User: I have a nanobody designed against a bacterial HTH cro/C1-type domain-containing protein. How does it sit on the target?

Target: MLNRVKLFRIEKNLSQKKLAELVGVTRQTIGLIEKGQYNPTLHLCLQICYQLDKTLDQVFWIDQSEARKVEKS

Starting design: QVQLVESGGGLVQPGGSLRLSCVASGFTDSDDSDIVMGWFRQAPGKEREGLSRIIEVGGSYTSYSDSVKGRFTISRDNAKNTVYLQMNSLKPEDTAVYYCARIDVPADDDEGYYYWGQGTQVTVSS

In silico complex, binder last:
């Protein structure tokens, strides 16, 4: 799932490790989220947004063309 | 020998413009570090204030403090390792020493850390 977690995390000078600690996941999970290779639960998305002082649509908005793509692993 | 060198400061009248430059040299980037370039200023007797940042994440993203939004523009020339601050509509309250900063945010650390230039004086006076 494409997102702006990396952008807004860096804007607040937060490391992946620190954000992971604040929201209760591993640093590797934050890395996968930032790469768009992990689909977080809505609850985790909200926790991330609260730590970044952003709304869901600021952080987790994707274009309609990306939303229609068939995801492959 | 990492180095940030600011230039372009000086004396300017209210309403005037200046363009600051910051040339970075000697940095060896880690694949696991995120890098932010930014501009700060410090007036005598006041705390250092963040003004603007530029971040390269899938494109160039910029942010500004409320005190300079709409008047200052940050930009970057990656080929020259140079960051710019275009300052327009300058006011006497913009008088300060202006610092370029590089902020490295390593993935495995608790906090990022800063590299600072020497500063360049900007004076806005008639």

Advisor: The structures and binding effects are predictions, not measurements, and may be mistaken. Numbering runs sequentially along each chain, without an antibody scheme.

In CDR1, the binder's Asp34 forms salt bridges with target Lys6 and Arg9. CDR2 lies against the same helix, around target Leu7, Ile10 and Glu11. CDR3 follows the target's Asn13 to Ser15 loop and reaches Gln16, Lys17 and Arg27.

User: Binder Gly112 grazes target Asn13, and Tyr114 hydrogen-bonds to it. If we changed glycine 112 to proline and tyrosine 114 to aspartate, would binding suffer?

Advisor: Yes, predicted binding suffers, so the start remains the working design. No reliable pose emerges. Losing the tyrosine's hydrogen bond could matter, but either change may be responsible.

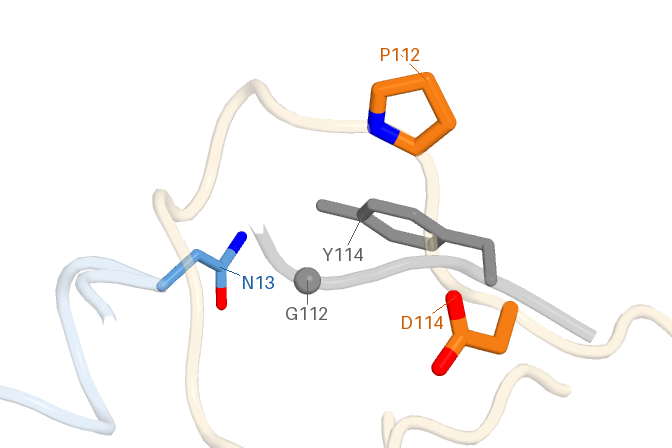
Glycine 112 to proline and tyrosine 114 to aspartate, overlaid on the earlier pose near target Asn13, with old side chains gray, new ones orange and target residues blue. In every panel, a dashed line is a polar contact in that particular model; the text follows the consensus of the predictions, so the two can differ.

User: Binder Val105 rests against target Asn13, Leu14 and Ser15. Would valine 105 to isoleucine disrupt binding?

Advisor: No, it enhances predicted binding and joins the working design. Ile105 meets target Ile10, Asn13 and Ser15, so its extra carbon probably helps by reaching the hydrophobic Ile10. Binder Arg53 gains a hydrogen bond to Ile10's backbone, while Val36 eases off Ile10 and Asp110 loses its bond to Ser15.

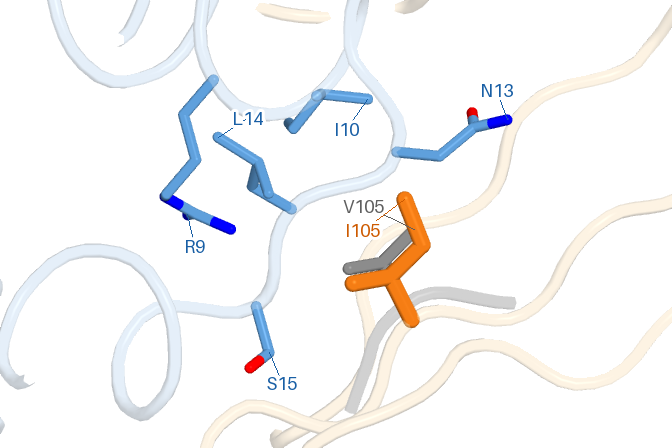
Valine 105 to isoleucine, with target Ile10, Asn13, Leu14 and Ser15.

User: Binder Val36 now only brushes target Ile10. How does valine 36 to tyrosine compare with the working design in affinity?

Advisor: It is predicted to fall far short, with no dependable pose. There may be no room for such a large ring.

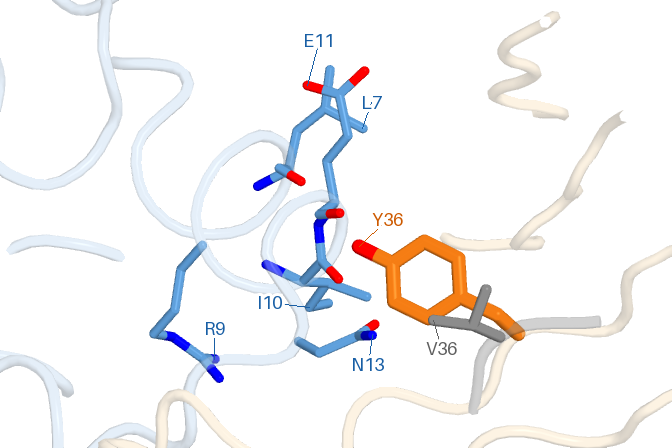
Valine 36 to tyrosine, overlaid on the earlier pose near target Ile10 and Asn13.

User: Binder Tyr61 lies against target Leu7 and hydrogen-bonds to Glu11, while Asp108 pairs with target Arg27. With tyrosine 61 to phenylalanine and aspartate 108 to glycine, would binding suffer?

Advisor: Yes, modelled binding suffers badly, and the pose is uncertain. The changes remove a hydrogen-bonding hydroxyl and a salt-bridging charge, and either loss could be costly.

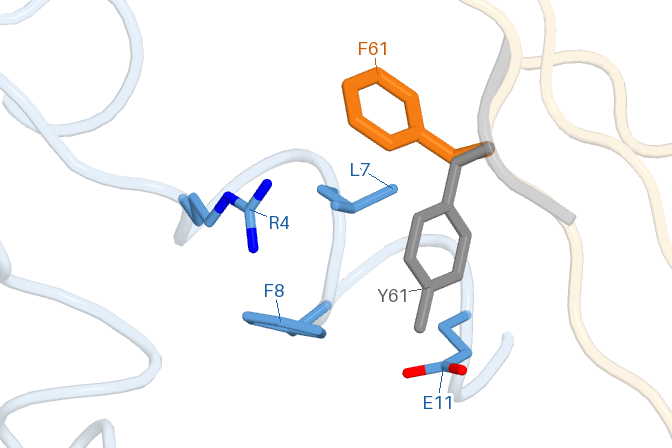
Tyrosine 61 to phenylalanine, overlaid on the earlier pose near target Leu7 and Glu11.

User: Binder Ile105 touches target Ile10, Asn13 and Ser15, and Asp109's backbone bonds to Ser15. Would isoleucine 105 to leucine with aspartate 109 to glutamate disrupt binding?

Advisor: No, computed binding improves, and both carry forward. Leu105 contacts target Ile10, Asn13 and Leu14, and Glu109 keeps the backbone bond, though binder Tyr114 loses its bond to Asn13. Leucine may fit better between the two hydrophobic residues, but its share cannot be separated.

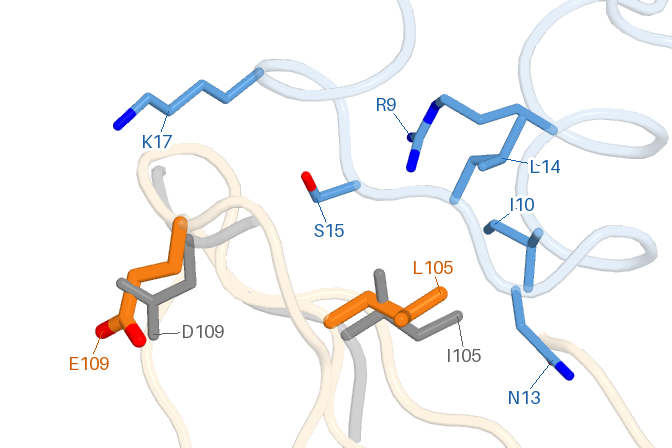
Isoleucine 105 to leucine and aspartate 109 to glutamate, with target Ile10, Leu14 and Ser15.

User: Binder Arg53 hydrogen-bonds to target Asn13 and the backbone of Ile10 and Glu11, while Gly112 has no steady contact. How does arginine 53 to glutamine with glycine 112 to proline compare?

Advisor: It is predicted to outperform the working design, and both changes are kept. Gln53 retains the bonds to Glu11 and Asn13, and Pro112 skims Asn13. Neutral glutamine may suit this lysine- and arginine-rich region, or proline may steady CDR3.

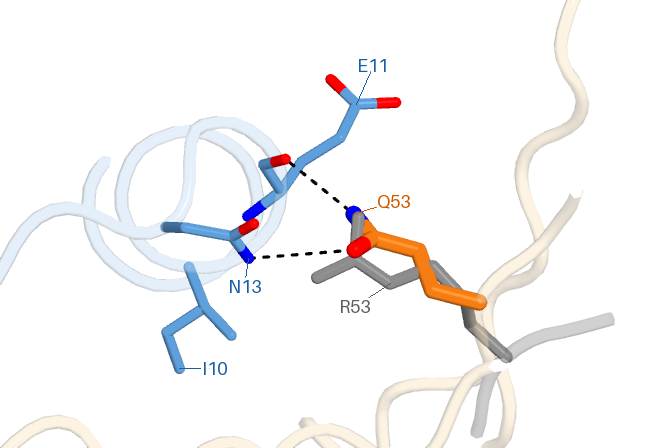
Arginine 53 to glutamine, with target Ile10, Glu11 and Asn13.

User: Binder Leu105 spans target Ile10, Asn13 and Leu14. Ala107 rests on target Gln16 and bonds backbone to backbone with Lys17. With leucine 105 to valine and alanine 107 to glycine, would binding suffer?

Advisor: Yes, a large loss is predicted. Val105 misses Ile10, Gly107 keeps the backbone bond but leaves Gln16, and binder Asp34 loses its bridge to Arg9. Both smaller residues probably cover the target less well.

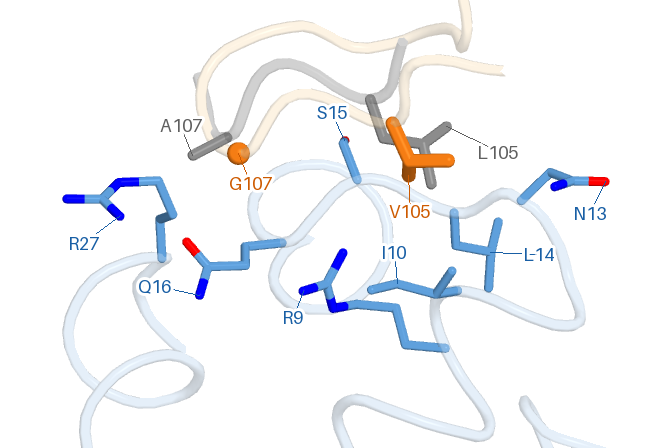
Leucine 105 to valine and alanine 107 to glycine, with target Ile10, Leu14 and Gln16.

User: Would alanine 107 to tyrosine, at that same contact with target Gln16 and Lys17, disrupt binding?

Advisor: No, predicted binding looks undisturbed, and alanine stays. Tyr107 keeps both contacts and also reaches target Arg27, suggesting spare room that brings little reward when filled.

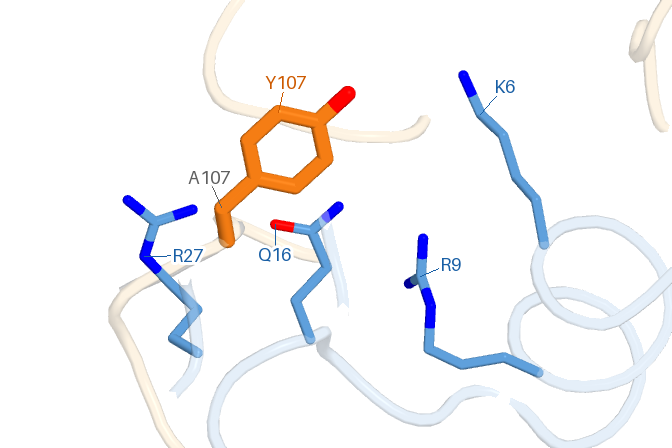
Alanine 107 to tyrosine, with target Gln16 and Arg27.

User: Binder Ala107 meets target Gln16 and Lys17, and Glu109's backbone bonds to Ser15. How does alanine 107 to glycine with glutamate 109 to aspartate compare?

Advisor: Its computed affinity falls far short. Both backbone bonds disappear, leaving only glancing contact with Gln16 and Ser15. Glycine's flexibility may loosen the loop, although aspartate could contribute.

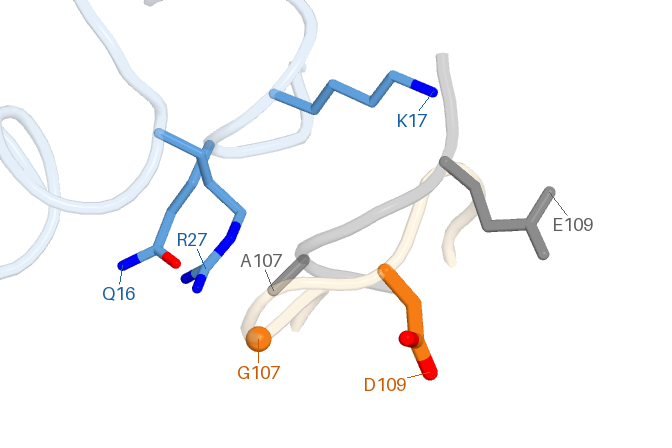
Alanine 107 to glycine and glutamate 109 to aspartate, with target Gln16, Lys17 and Arg27.

User: Binder Val36 grazes target Ile10 and Asn13, and Glu109 bonds to Ser15. With valine 36 to alanine and glutamate 109 to tyrosine, would binding suffer?

Advisor: No, it is expected to hold steady, and the working design is unchanged. Ala36 remains peripheral, and Tyr109 keeps the Ser15 bond, plausibly because that bond uses its backbone.

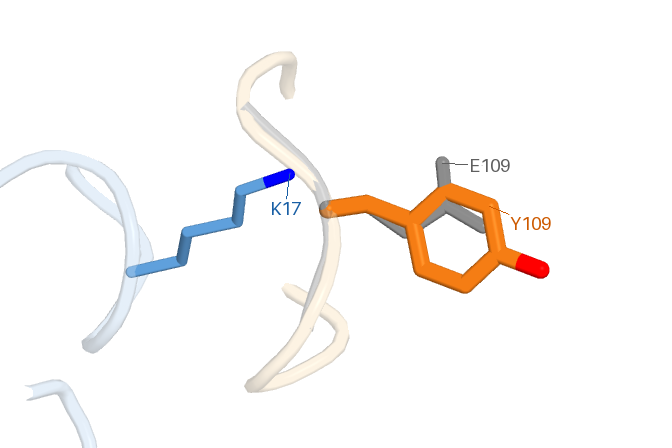
Glutamate 109 to tyrosine, with target Lys17.

User: Binder Val57 leans on target Lys6, and Pro112 skims Asn13. Would valine 57 to alanine with proline 112 to alanine disrupt binding?

Advisor: Yes, modelled binding weakens. Ala57 touches target Leu7 instead, while Ala112 still skims Asn13. Less hydrophobic bulk or a looser CDR3 could account for it.

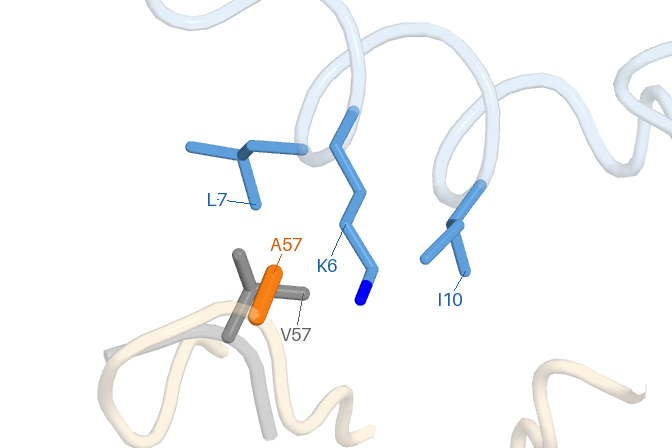
Valine 57 to alanine, with target Lys6, Leu7 and Ile10.

User: Binder Asp34 bridges target Lys6 and Arg9 and touches Ile10, while Pro106 brushes Ser15. How does aspartate 34 to glutamine with proline 106 to isoleucine compare?

Advisor: It falls far below the working design in predicted affinity. Gln34 touches Lys6 and Ile10 but forms neither salt bridge, and Ile106 still brushes Ser15. The missing charge is a likely cause, though proline's rigidity is also gone.

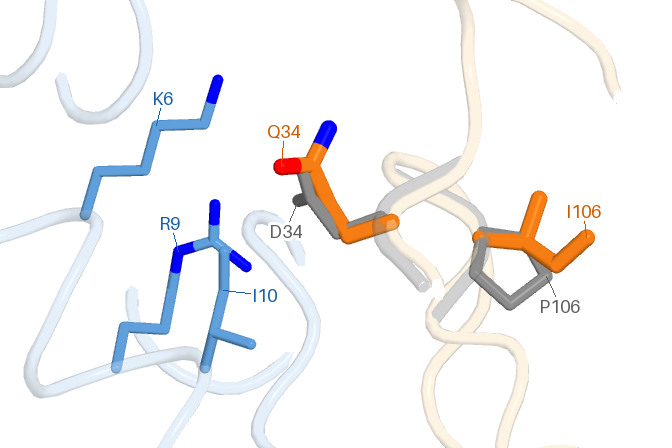
Aspartate 34 to glutamine and proline 106 to isoleucine, with target Lys6, Arg9 and Ile10.

User: Binder Ile55 sits against target Ile10 and Glu11, and Tyr114 just reaches Asn13. With isoleucine 55 to glutamine and tyrosine 114 to alanine, would binding suffer?

Advisor: Yes, predicted binding drops sharply, without a trustworthy pose. A polar amide may cover Ile10 poorly, or the tyrosine may support CDR3's shape.

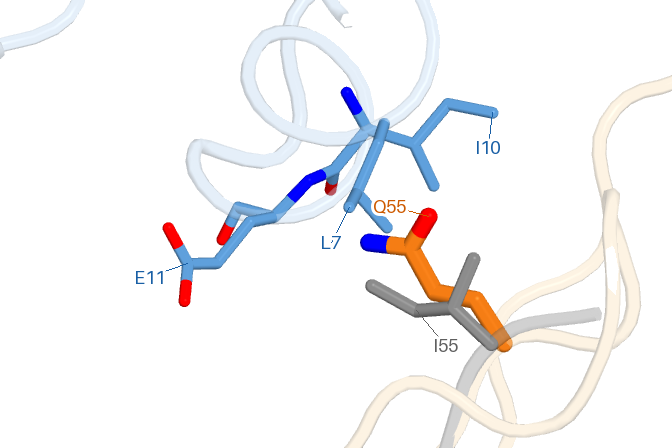
Isoleucine 55 to glutamine, overlaid on the earlier pose near target Leu7, Ile10 and Glu11.

User: Binder Gln53 bonds to target Glu11 and Asn13, and Ala107 meets Gln16 and Lys17. Would glutamine 53 to asparagine with alanine 107 to proline disrupt binding?

Advisor: Yes, severe disruption is predicted. Asn53 has no lasting contact, whereas Pro107 keeps alanine's. Asparagine, one carbon shorter, probably cannot reach, though proline might also strain the loop.

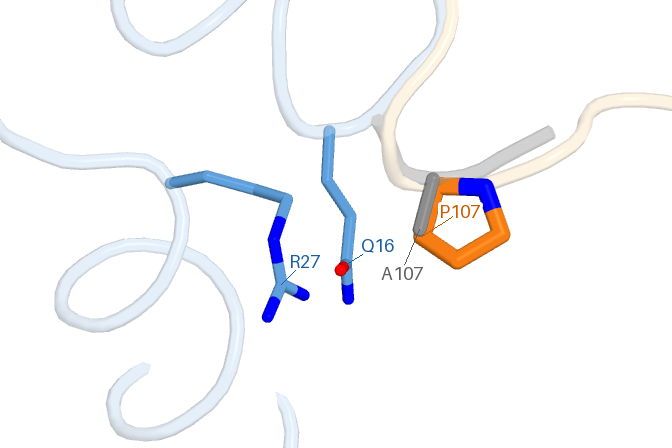
Alanine 107 to proline, with target Gln16 and Arg27.

User: Binder Val57 contacts target Lys6, and Glu109 bonds to Ser15. How does valine 57 to alanine with glutamate 109 to aspartate compare?

Advisor: Its modelled affinity falls short. Ala57 touches Lys6 and Leu7 and Asp109 keeps the bond, so the contacts offer no clear explanation. Both Ala57 variants do worse, hinting that valine's bulk is useful.

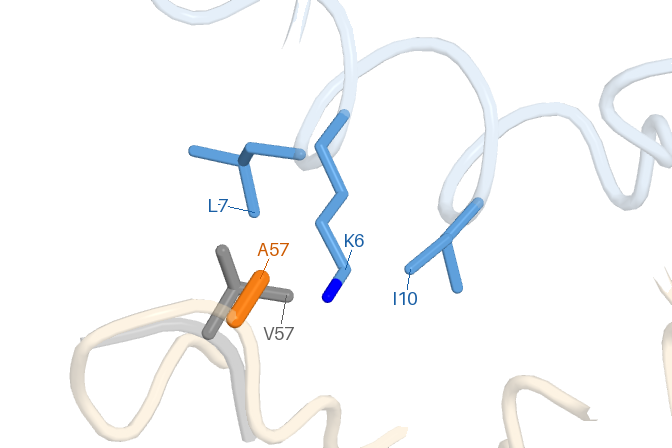
Valine 57 to alanine, beside target Lys6, Leu7 and Ile10.

User: If we changed alanine 107 to serine, where the binder meets target Gln16 and Lys17, would binding suffer?

Advisor: No, computed binding holds steady, and alanine is retained. Ser107 keeps the Lys17 bond and adds one to Gln16, which may merely replace a bond to water.

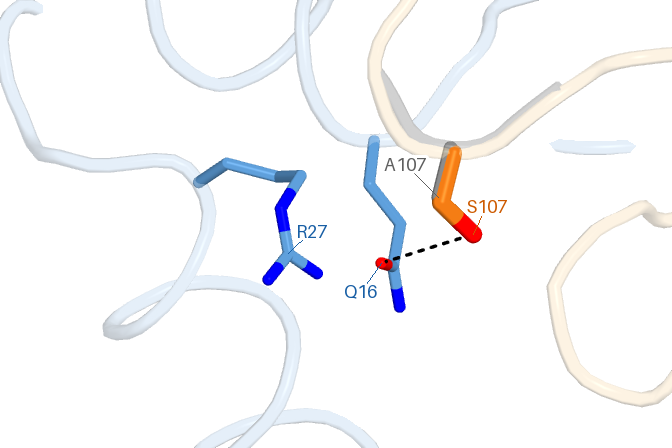
Alanine 107 to serine, with target Gln16 and Arg27.

User: Binder Val36 grazes target Ile10 and Asn13, while Tyr61 covers Leu7 and bonds to Glu11. Would valine 36 to threonine with tyrosine 61 to serine disrupt binding?

Advisor: Yes, predicted binding is much weaker, with no settled pose. Serine probably cannot match the ring's coverage or reach, but threonine's effect is not isolated.

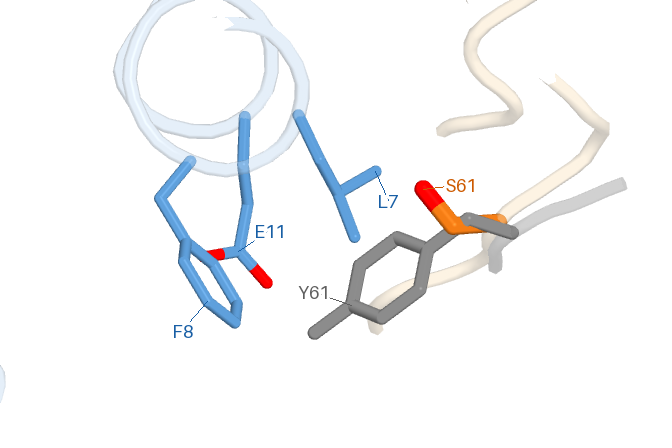
Tyrosine 61 to serine, overlaid on the earlier pose near target Leu7, Phe8 and Glu11.

User: Binder Asp104 makes no consistent contact, and Leu105 spans target Ile10, Asn13 and Leu14. How does aspartate 104 to asparagine with leucine 105 to valine compare?

Advisor: It is predicted to fall far short. Asn104 stays off the target, Val105 again misses Ile10, and binder Asp34 loses its hold on Arg9 and Ile10. This fits valine being too short, though asparagine may contribute.

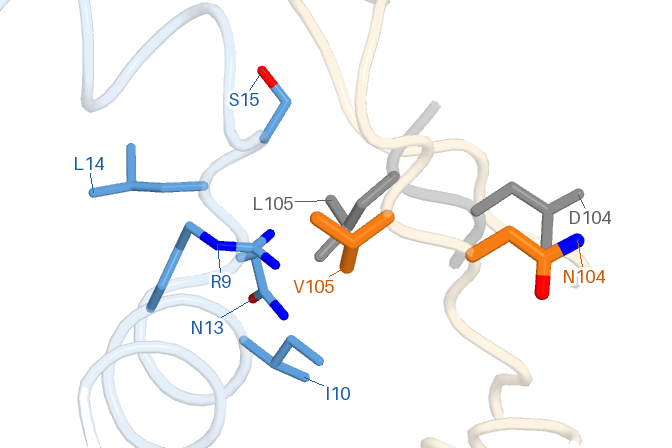
Aspartate 104 to asparagine and leucine 105 to valine, with target Arg9, Ile10 and Leu14.

User: Next to binder Leu105 on that patch, Pro106 brushes target Ser15. With leucine 105 to arginine and proline 106 to tyrosine, would binding suffer?

Advisor: Yes, expected binding suffers greatly, and the pose is unresolved. Arginine would bring positive charge to a hydrophobic patch near target Arg9, and replacing proline could reshape the loop.

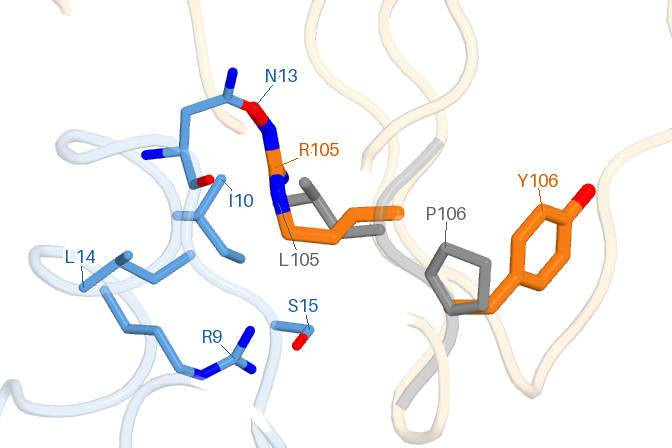
Leucine 105 to arginine and proline 106 to tyrosine, overlaid on the earlier pose near target Arg9, Ile10 and Leu14.

User: Which design is best overall, and what does this target want?

Advisor: The best is the working design carrying Gln53, Leu105, Glu109 and Pro112. It is predicted to bind far better than the start, with a confidently modelled interface.

Final design: QVQLVESGGGLVQPGGSLRLSCVASGFTDSDDSDIVMGWFRQAPGKEREGLSQIIEVGGSYTSYSDSVKGRFTISRDNAKNTVYLQMNSLKPEDTAVYYCARIDLPADEDEPYYYWGQGTQVTVSS

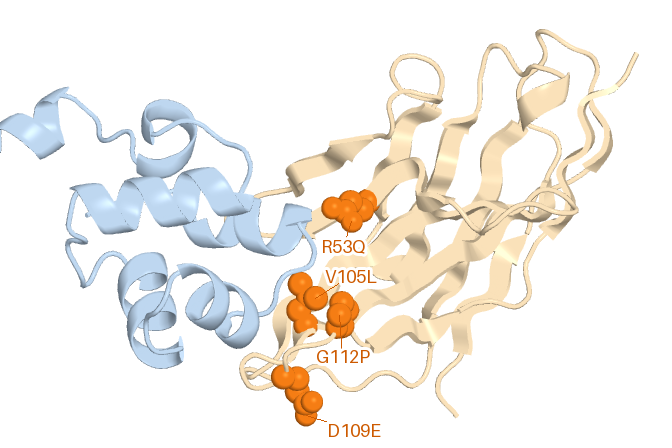
The final complex, with the target pale blue, the binder pale orange and side chains that differ from the start as orange spheres.

The predictions favor a hydrophobic side chain at binder position 105 long enough to reach target Ile10, with leucine in the best design. Around it, they favor Asp34 facing target Lys6 and Arg9, Gln53 reaching Glu11 and Asn13, hydrophobic Ile55 and Val57 on the helix, Tyr61 over Leu7 and Glu11, and Asp108 facing Arg27. Most of these preferences come from paired changes, so individual contributions are uncertain.

Binder positions 107 and 109 hydrogen-bond through their backbones and appear more tolerant: alanine, serine or tyrosine at 107, and glutamate or tyrosine at 109. The predictions argue against a large ring at 36 and, less directly, against glycine at 107, shorter residues at 53, 57 or 61, polar or charged residues at 55 or 105, and removing the salt-bridging aspartates.